Scientist: What is the target, and where does the binder sit?

Colleague: It is restriction endonuclease subunit S from Lactobacillaceae, possibly just one domain. The site is mostly helical and draws on both ends of the chain. All structures and binding effects here are computed predictions, not laboratory measurements.

Scientist: The target sequence is MNDNLVKFAEVLFSEEFNSNEEILLSNYLLPKRGRNLLKKNVIPGKFPVVAGGLKPTAFHNTYNTKTPVVTISASGANAGYVQIWGQPVWSSDSSYIDTTITKNVYFWYLLLKKYQKQIFDAQTGSAQPHIYPKHIGNLLIPNISENSIKKFNTLISPIFDKIFQNDTENNK

The starting design, a 76-residue minibinder, is DDDDDDDDDEDLKEFKRLLKLARRYLKREFGGSPDYEELKRVLLEMIEAFRAFRKDDGDDVDDDEDVEELLREVLD

This is the structural model for those sequences.
Amino acid sequence: MNDNLVKFAEVLFSEEFNSNEEILLSNYLLPKRGRNLLKKNVIPGKFPVVAGGLKPTAFHNTYNTKTPVVTISASGANAGYVQIWGQPVWSSDSSYIDTTITKNVYFWYLLLKKYQKQIFDAQTGSAQPHIYPKHIGNLLIPNISENSIKKFNTLISPIFDKIFQNDTENNK
Amino acid sequence: DDDDDDDDDEDLKEFKRLLKLARRYLKREFGGSPDYEELKRVLLEMIEAFRAFRKDDGDDVDDDEDVEELLREVLD
Repeated sequence: MNDNLVKFAEVLFSEEFNSNEEILLSNYLLPKRGRNLLKKNVIPGKFPVVAGGLKPTAFHNTYNTKTPVVTISASGANAGYVQIWGQPVWSSDSSYIDTTITKNVYFWYLLLKKYQKQIFDAQTGSAQPHIYPKHIGNLLIPNISENSIKKFNTLISPIFDKIFQNDTENNK
Repeated sequence: DDDDDDDDDEDLKEFKRLLKLARRYLKREFGGSPDYEELKRVLLEMIEAFRAFRKDDGDDVDDDEDVEELLREVLD
């Protein structure tokens, strides 16, 4: 169900924001860097610890983000991997975009997800690949007005409400 | 003609286009699926989100004939 809801949102995004004049993403925002959490300092809890991999490395008893939140893995083979969360997380070896940065988190998730390949291609560091906020800020994206961003984010919010409702029901 | 200055017609036209796309996509991909009725509920919520967006932009009228037409089209 949730994969189909995400595909539905992606179809709407691609239809609405086809090719336009390009500008740097940093003209809109930059992600914040997370704060490293050593494995020995993890206190078991319910909040995902989001680092360089495709899945949480642990579950901790506190968090450092508001919701909704997009995370972008910072290191390793999957540096730049984009995820969205309807619950608070501890962003560790990752960057994030939450409501302290923008109210239009769903729009930015769909945009970054569309640019996932370009984000992976931007990895730096031959021995250990990295993606930092500056790599995200350097993306060339369509020049979309803030009002259009707000409008689209509002219109597709029910899709993400359903996604997160499904996640809550699965977790009970 | 202050209505043209508000660009409300362009927002409505764009939303109608997106709604038609969404309806066709969901019916094509999920028309025989048990998920289809729940996905239609999500479409109805998107129409309500559009109504709320128009009210926040200074439209004080609760009865919106264009939104009511969109609701009827989805329920059909």

What do the binder mutations E14P in helix 1 and D35S in helix 2 do?

Colleague: The design ranks far lower, with no reliable pose. Glu14 lay against the target's like-charged Glu16, and Asp35 against its Met1. Proline removes that repulsion but may break the helix, though neither mutation is tested alone.

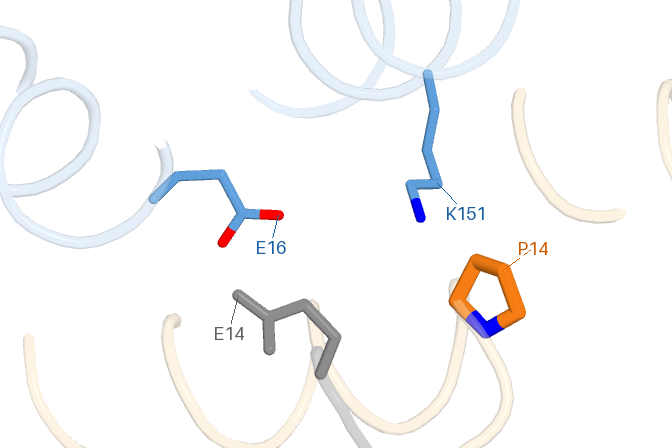
E14P overlaid on the earlier pose near target Glu16 and Lys151, with the old side chain gray, the new orange and target residues blue. Here and below, any dashes link polar atoms that lie close in one sampled model; the discussion ignores those that don't recur across predictions.

Scientist: What about D11E with D35F?

Colleague: Predicted binding is about the same, so the starting design stays. Glu11 keeps Asp11's salt bridge to target Lys151 and adds hydrogen bonds to Asn147 and Ser148, while Phe35 still meets Met1. The added polar contacts bring no evident gain.

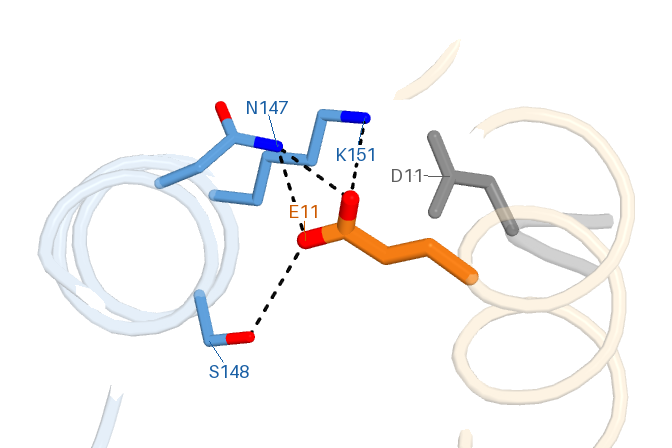
D11E beside target Asn147, Ser148 and Lys151.

Scientist: And L39W, in helix 2?

Colleague: That is expected to hurt. Leu39 rests on target Met1 and Leu5, whereas tryptophan meets Asn4, Leu5 and Phe8. Binder Val42 also loses target Pro158, suggesting that the bulky ring disturbs the neighboring fit.

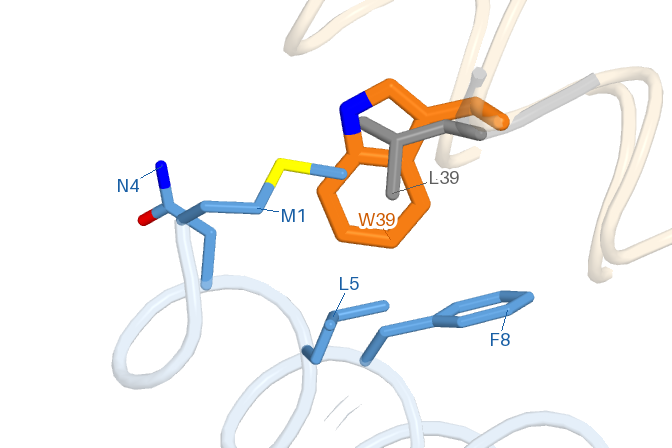
L39W with target Met1, Asn4, Leu5 and Phe8.

Scientist: How do E14I and M46E fare?

Colleague: They are predicted to diminish binding sharply, leaving the placement uncertain. Isoleucine removes the charge near target Glu16, but Met46 was nestled among the target's Phe8, Leu155, Pro158 and Ile159. Burying a charge there is probably costly, although the pair cannot separate the effects.

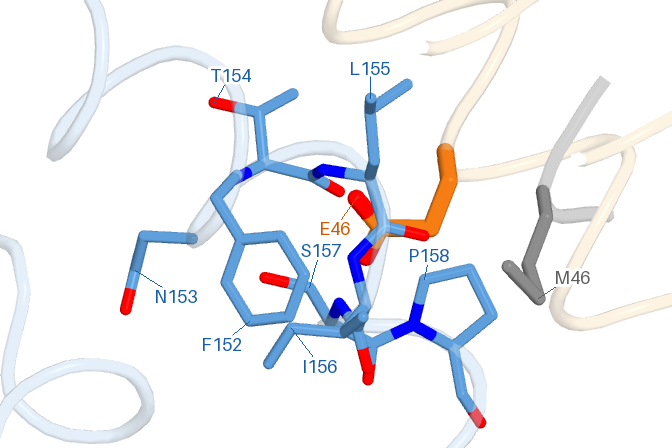
M46E overlaid on the earlier pose, beside target residues Phe152 through Pro158.

Scientist: What does L43I do in helix 2?

Colleague: It ranks lower. Leu43 has no consistent target contact, and isoleucine only grazes target Phe8. Binder Glu14 even gains a salt bridge to Lys151, so the contacts don't explain the loss. Branching near the backbone may suit this helix less well.

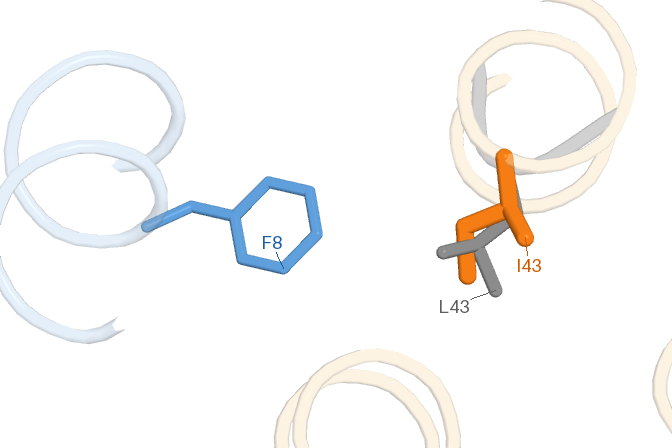
L43I near target Phe8.

Scientist: And R17Y with L18N, both in helix 1?

Colleague: This design is predicted to bind far worse, and no dependable pose emerges. Arg17 formed salt bridges with target Glu15 and Glu16, and Leu18 lay against both and Leu12. The pair removes a positive charge and makes a hydrophobic contact polar.

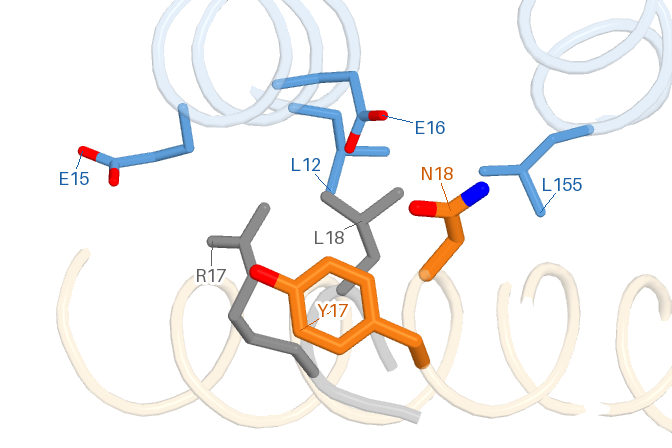
L18N and R17Y with target Leu12, Glu15, Glu16 and Leu155.

Scientist: What happens with L26R and F30N?

Colleague: They are expected to hurt badly, and the binder's position becomes unclear. In helix 1, Leu26 covered target Phe8 and Phe30 leaned on Asn4. Charged and polar replacements plausibly spoil that packing, but either could be responsible.

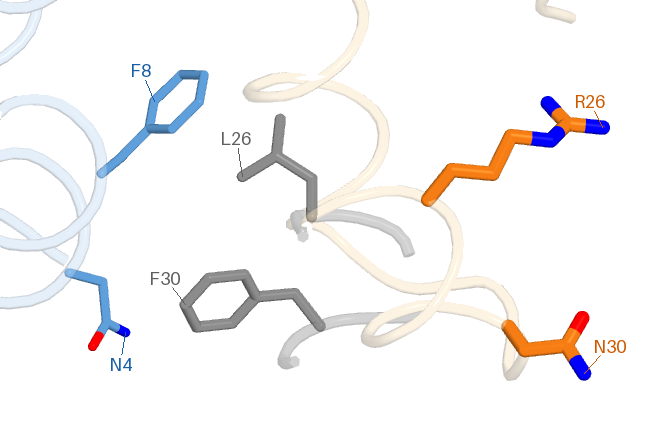
L26R and F30N overlaid on the earlier pose, near target Asn4 and Phe8.

Scientist: And R17Y by itself?

Colleague: It ranks about level and is not kept. Tyrosine makes no lasting target contact, so the salt bridges to Glu15 and Glu16 appear dispensable. That points to L18N as the main problem in the earlier pair.

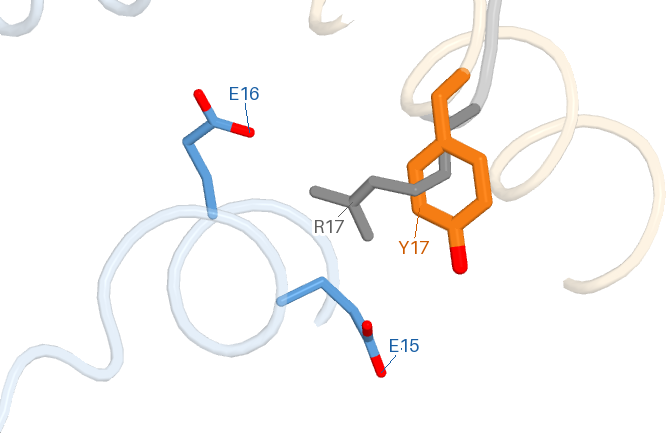
R17Y near target Glu15 and Glu16.

Scientist: What about D35A with L43I?

Colleague: Together they are predicted to diminish binding. Ala35 scarcely reaches target Met1, where Asp35 rested, and Ile43 again just brushes Phe8. Since L43I also ranks lower alone, alanine need not be at fault.

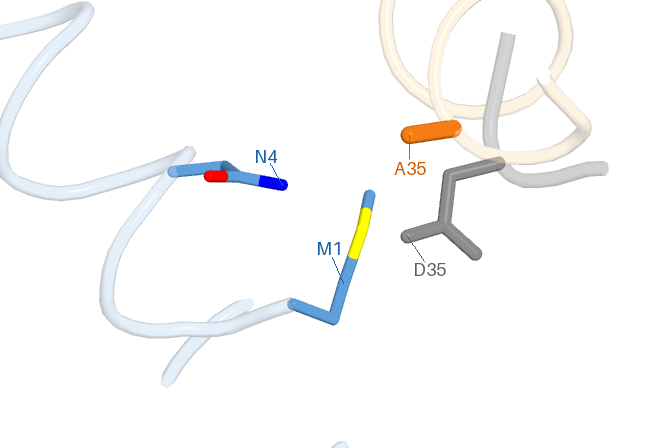
D35A near target Met1 and Asn4.

Scientist: How does F53T, in helix 2, compare?

Colleague: Predicted binding hardly moves, so the starting design remains. Phe53 spans target Lys150, Lys151 and Thr154, while the smaller threonine keeps only Thr154. The aromatic ring seems unnecessary.

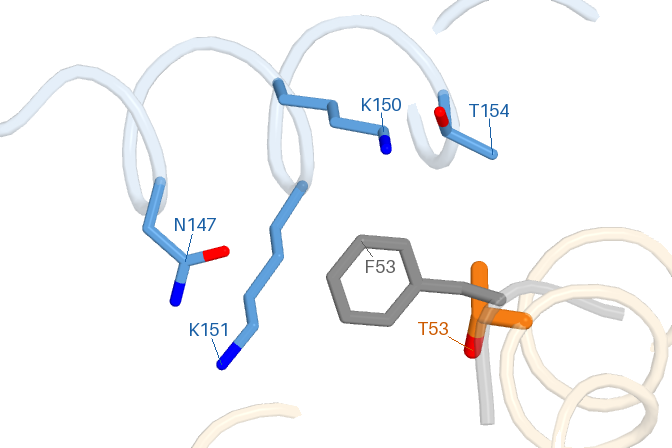
F53T with target Asn147, Lys150, Lys151 and Thr154.

Scientist: And F30L with V42A?

Colleague: The design ranks far lower and has no trustworthy pose. Both side chains shrink: Phe30 met target Asn4, and Val42 sat against Pro158, Ile159 and Lys162. Either change might leave a gap.

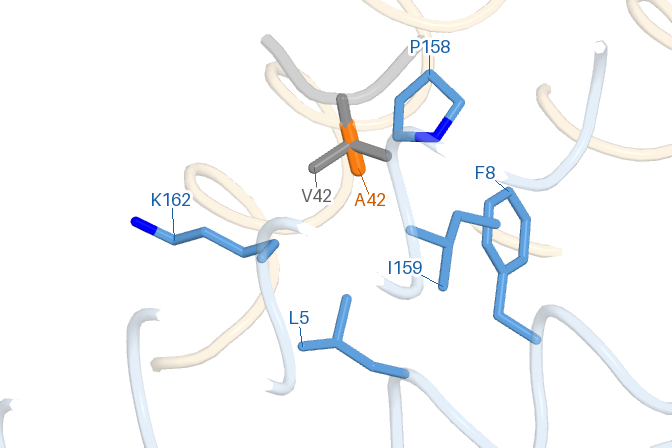
V42A with target Leu5, Phe8, Pro158, Ile159 and Lys162.

Scientist: What does V42G do alone?

Colleague: It is predicted to bind much worse, again without a clear pose. Glycine offers no side chain to the target's Pro158 and Ile159, and it tends to loosen helices. With the V42A pair, this suggests position 42 needs some hydrophobic bulk.

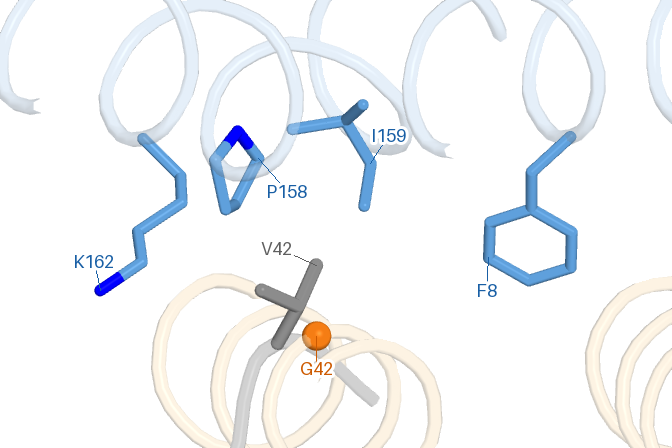
V42G with target Phe8, Pro158, Ile159 and Lys162.

Scientist: What about F53I?

Colleague: It is predicted to boost binding, giving the best design so far. Isoleucine keeps target Lys151 and Thr154 and trades Lys150 for hydrophobic Leu155, which threonine did not reach. Elsewhere, binder Met46 gains Leu12, Phe15 gains Glu16, and Asp57 forms a salt bridge with Lys151. A compact nonpolar side chain may let the helices seat better.

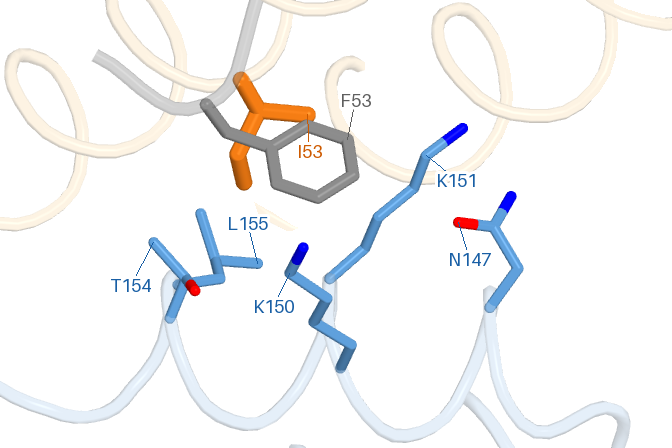
F53I with target Asn147, Lys150, Lys151, Thr154 and Leu155.

Scientist: Building on that, how do F15I and L18H fare in helix 1?

Colleague: They rank far below the best design so far. Ile15 keeps target Lys151 and Leu155 but loses Glu16 and Phe152. His18 hydrogen-bonds to Glu16, giving up leucine's contacts with Leu12, Glu15 and Phe152. One polar bond probably cannot replace so much hydrophobic packing, though each mutation's share is unknown.

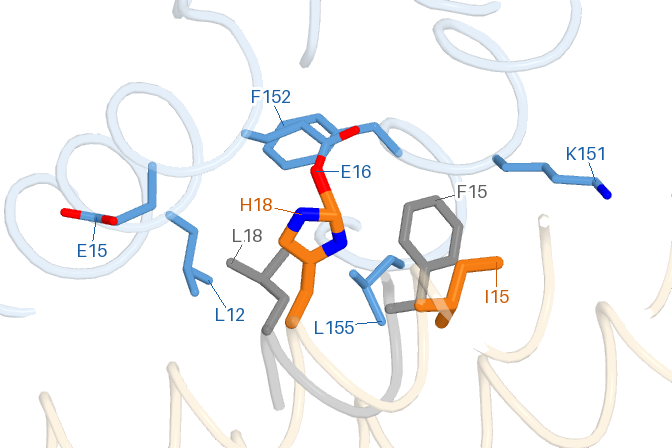
L18H and F15I with target Leu12, Glu15, Glu16, Lys151, Phe152 and Leu155.

Scientist: And Y25F with A49Y?

Colleague: The pair is expected to hurt and is dropped. Phe25 retains tyrosine's contacts with target Phe8 and Val11. In helix 2, Ala49 met target Thr154 and Leu155, while Tyr49 meets Thr154 and Pro158. The larger ring may fit poorly, but the lost hydroxyl at 25 could matter too.

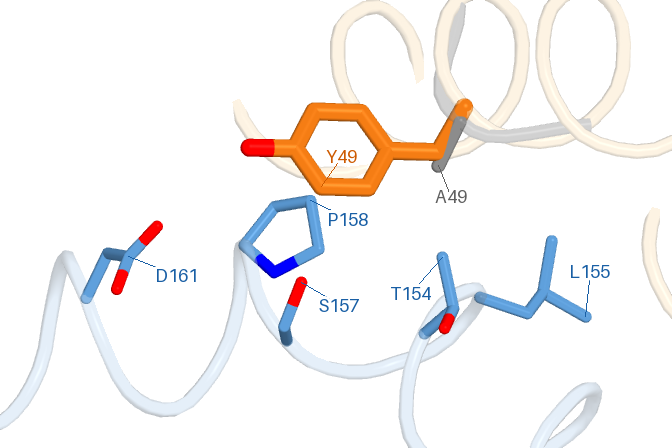
A49Y with target Thr154, Leu155, Ser157, Pro158 and Asp161.

Scientist: What about D11I with L21F, in helix 1?

Colleague: This design ranks higher, so both mutations join F53I. Ile11 exchanges the salt bridge to target Lys151 for packing against Asn147, Ser148 and Lys151. Leu21 reached only target Glu15, whereas Phe21 also covers Val11 and Leu12. Binder Leu18 gains Glu16, and Met46 gains Ile156. Broader nonpolar coverage is a plausible reason, though neither mutation can claim the credit alone.

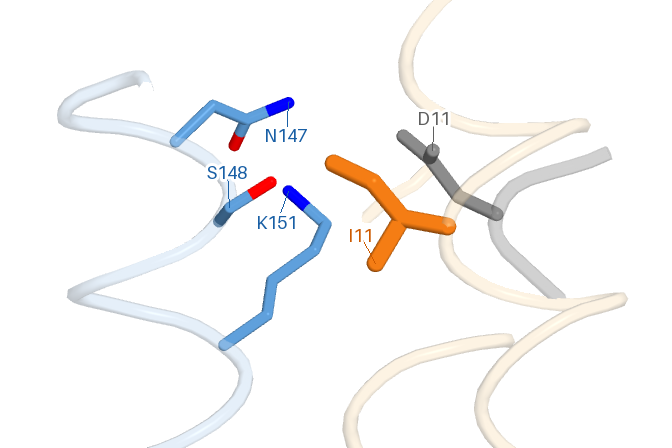
D11I beside target Asn147, Ser148 and Lys151.

Scientist: Which design is best overall?

Colleague: The one carrying D11I, L21F and F53I. It is predicted to bind far better than the start, with a confidently modelled interface.

Its sequence is DDDDDDDDDEILKEFKRLLKFARRYLKREFGGSPDYEELKRVLLEMIEAFRAIRKDDGDDVDDDEDVEELLREVLD

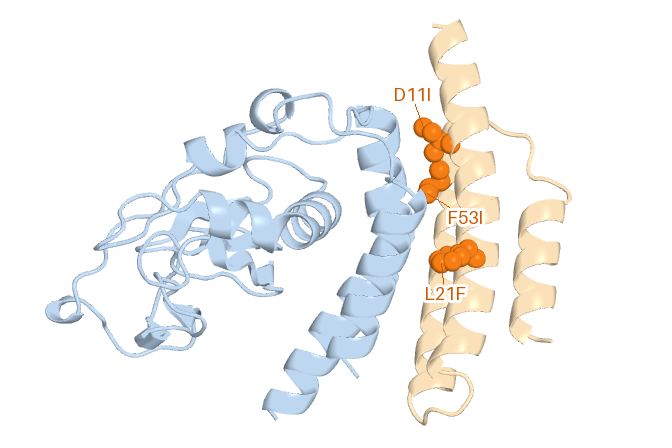
The final complex, with the target pale blue, the binder pale orange and side chains that differ from the start as orange spheres.

Scientist: So what does this target want from a binder?

Colleague: The predictions favor two helices with well-fitted hydrophobic faces. On binder helix 1, Phe15 and Leu18 cover target Leu12, Phe152 and Leu155, while Tyr25 and Leu26 cover Phe8. Ile11 and Phe21, as a pair, extend that surface. On helix 2, they favor leucine at 39, valine at 42 against target Pro158 and Ile159, methionine at 46 in the hydrophobic center, and isoleucine at 53 reaching Leu155.

Acidic binder residues meet target Lys151 and Lys162 at the edges, but the salt bridges from positions 11 and 17 appear expendable. The predictions argue against tryptophan at 39, glycine at 42 and isoleucine at 43. Less certainly, because these come from paired mutations, they disfavor proline at 14, a large ring at 49, and polar or charged side chains at 18, 26 and 46.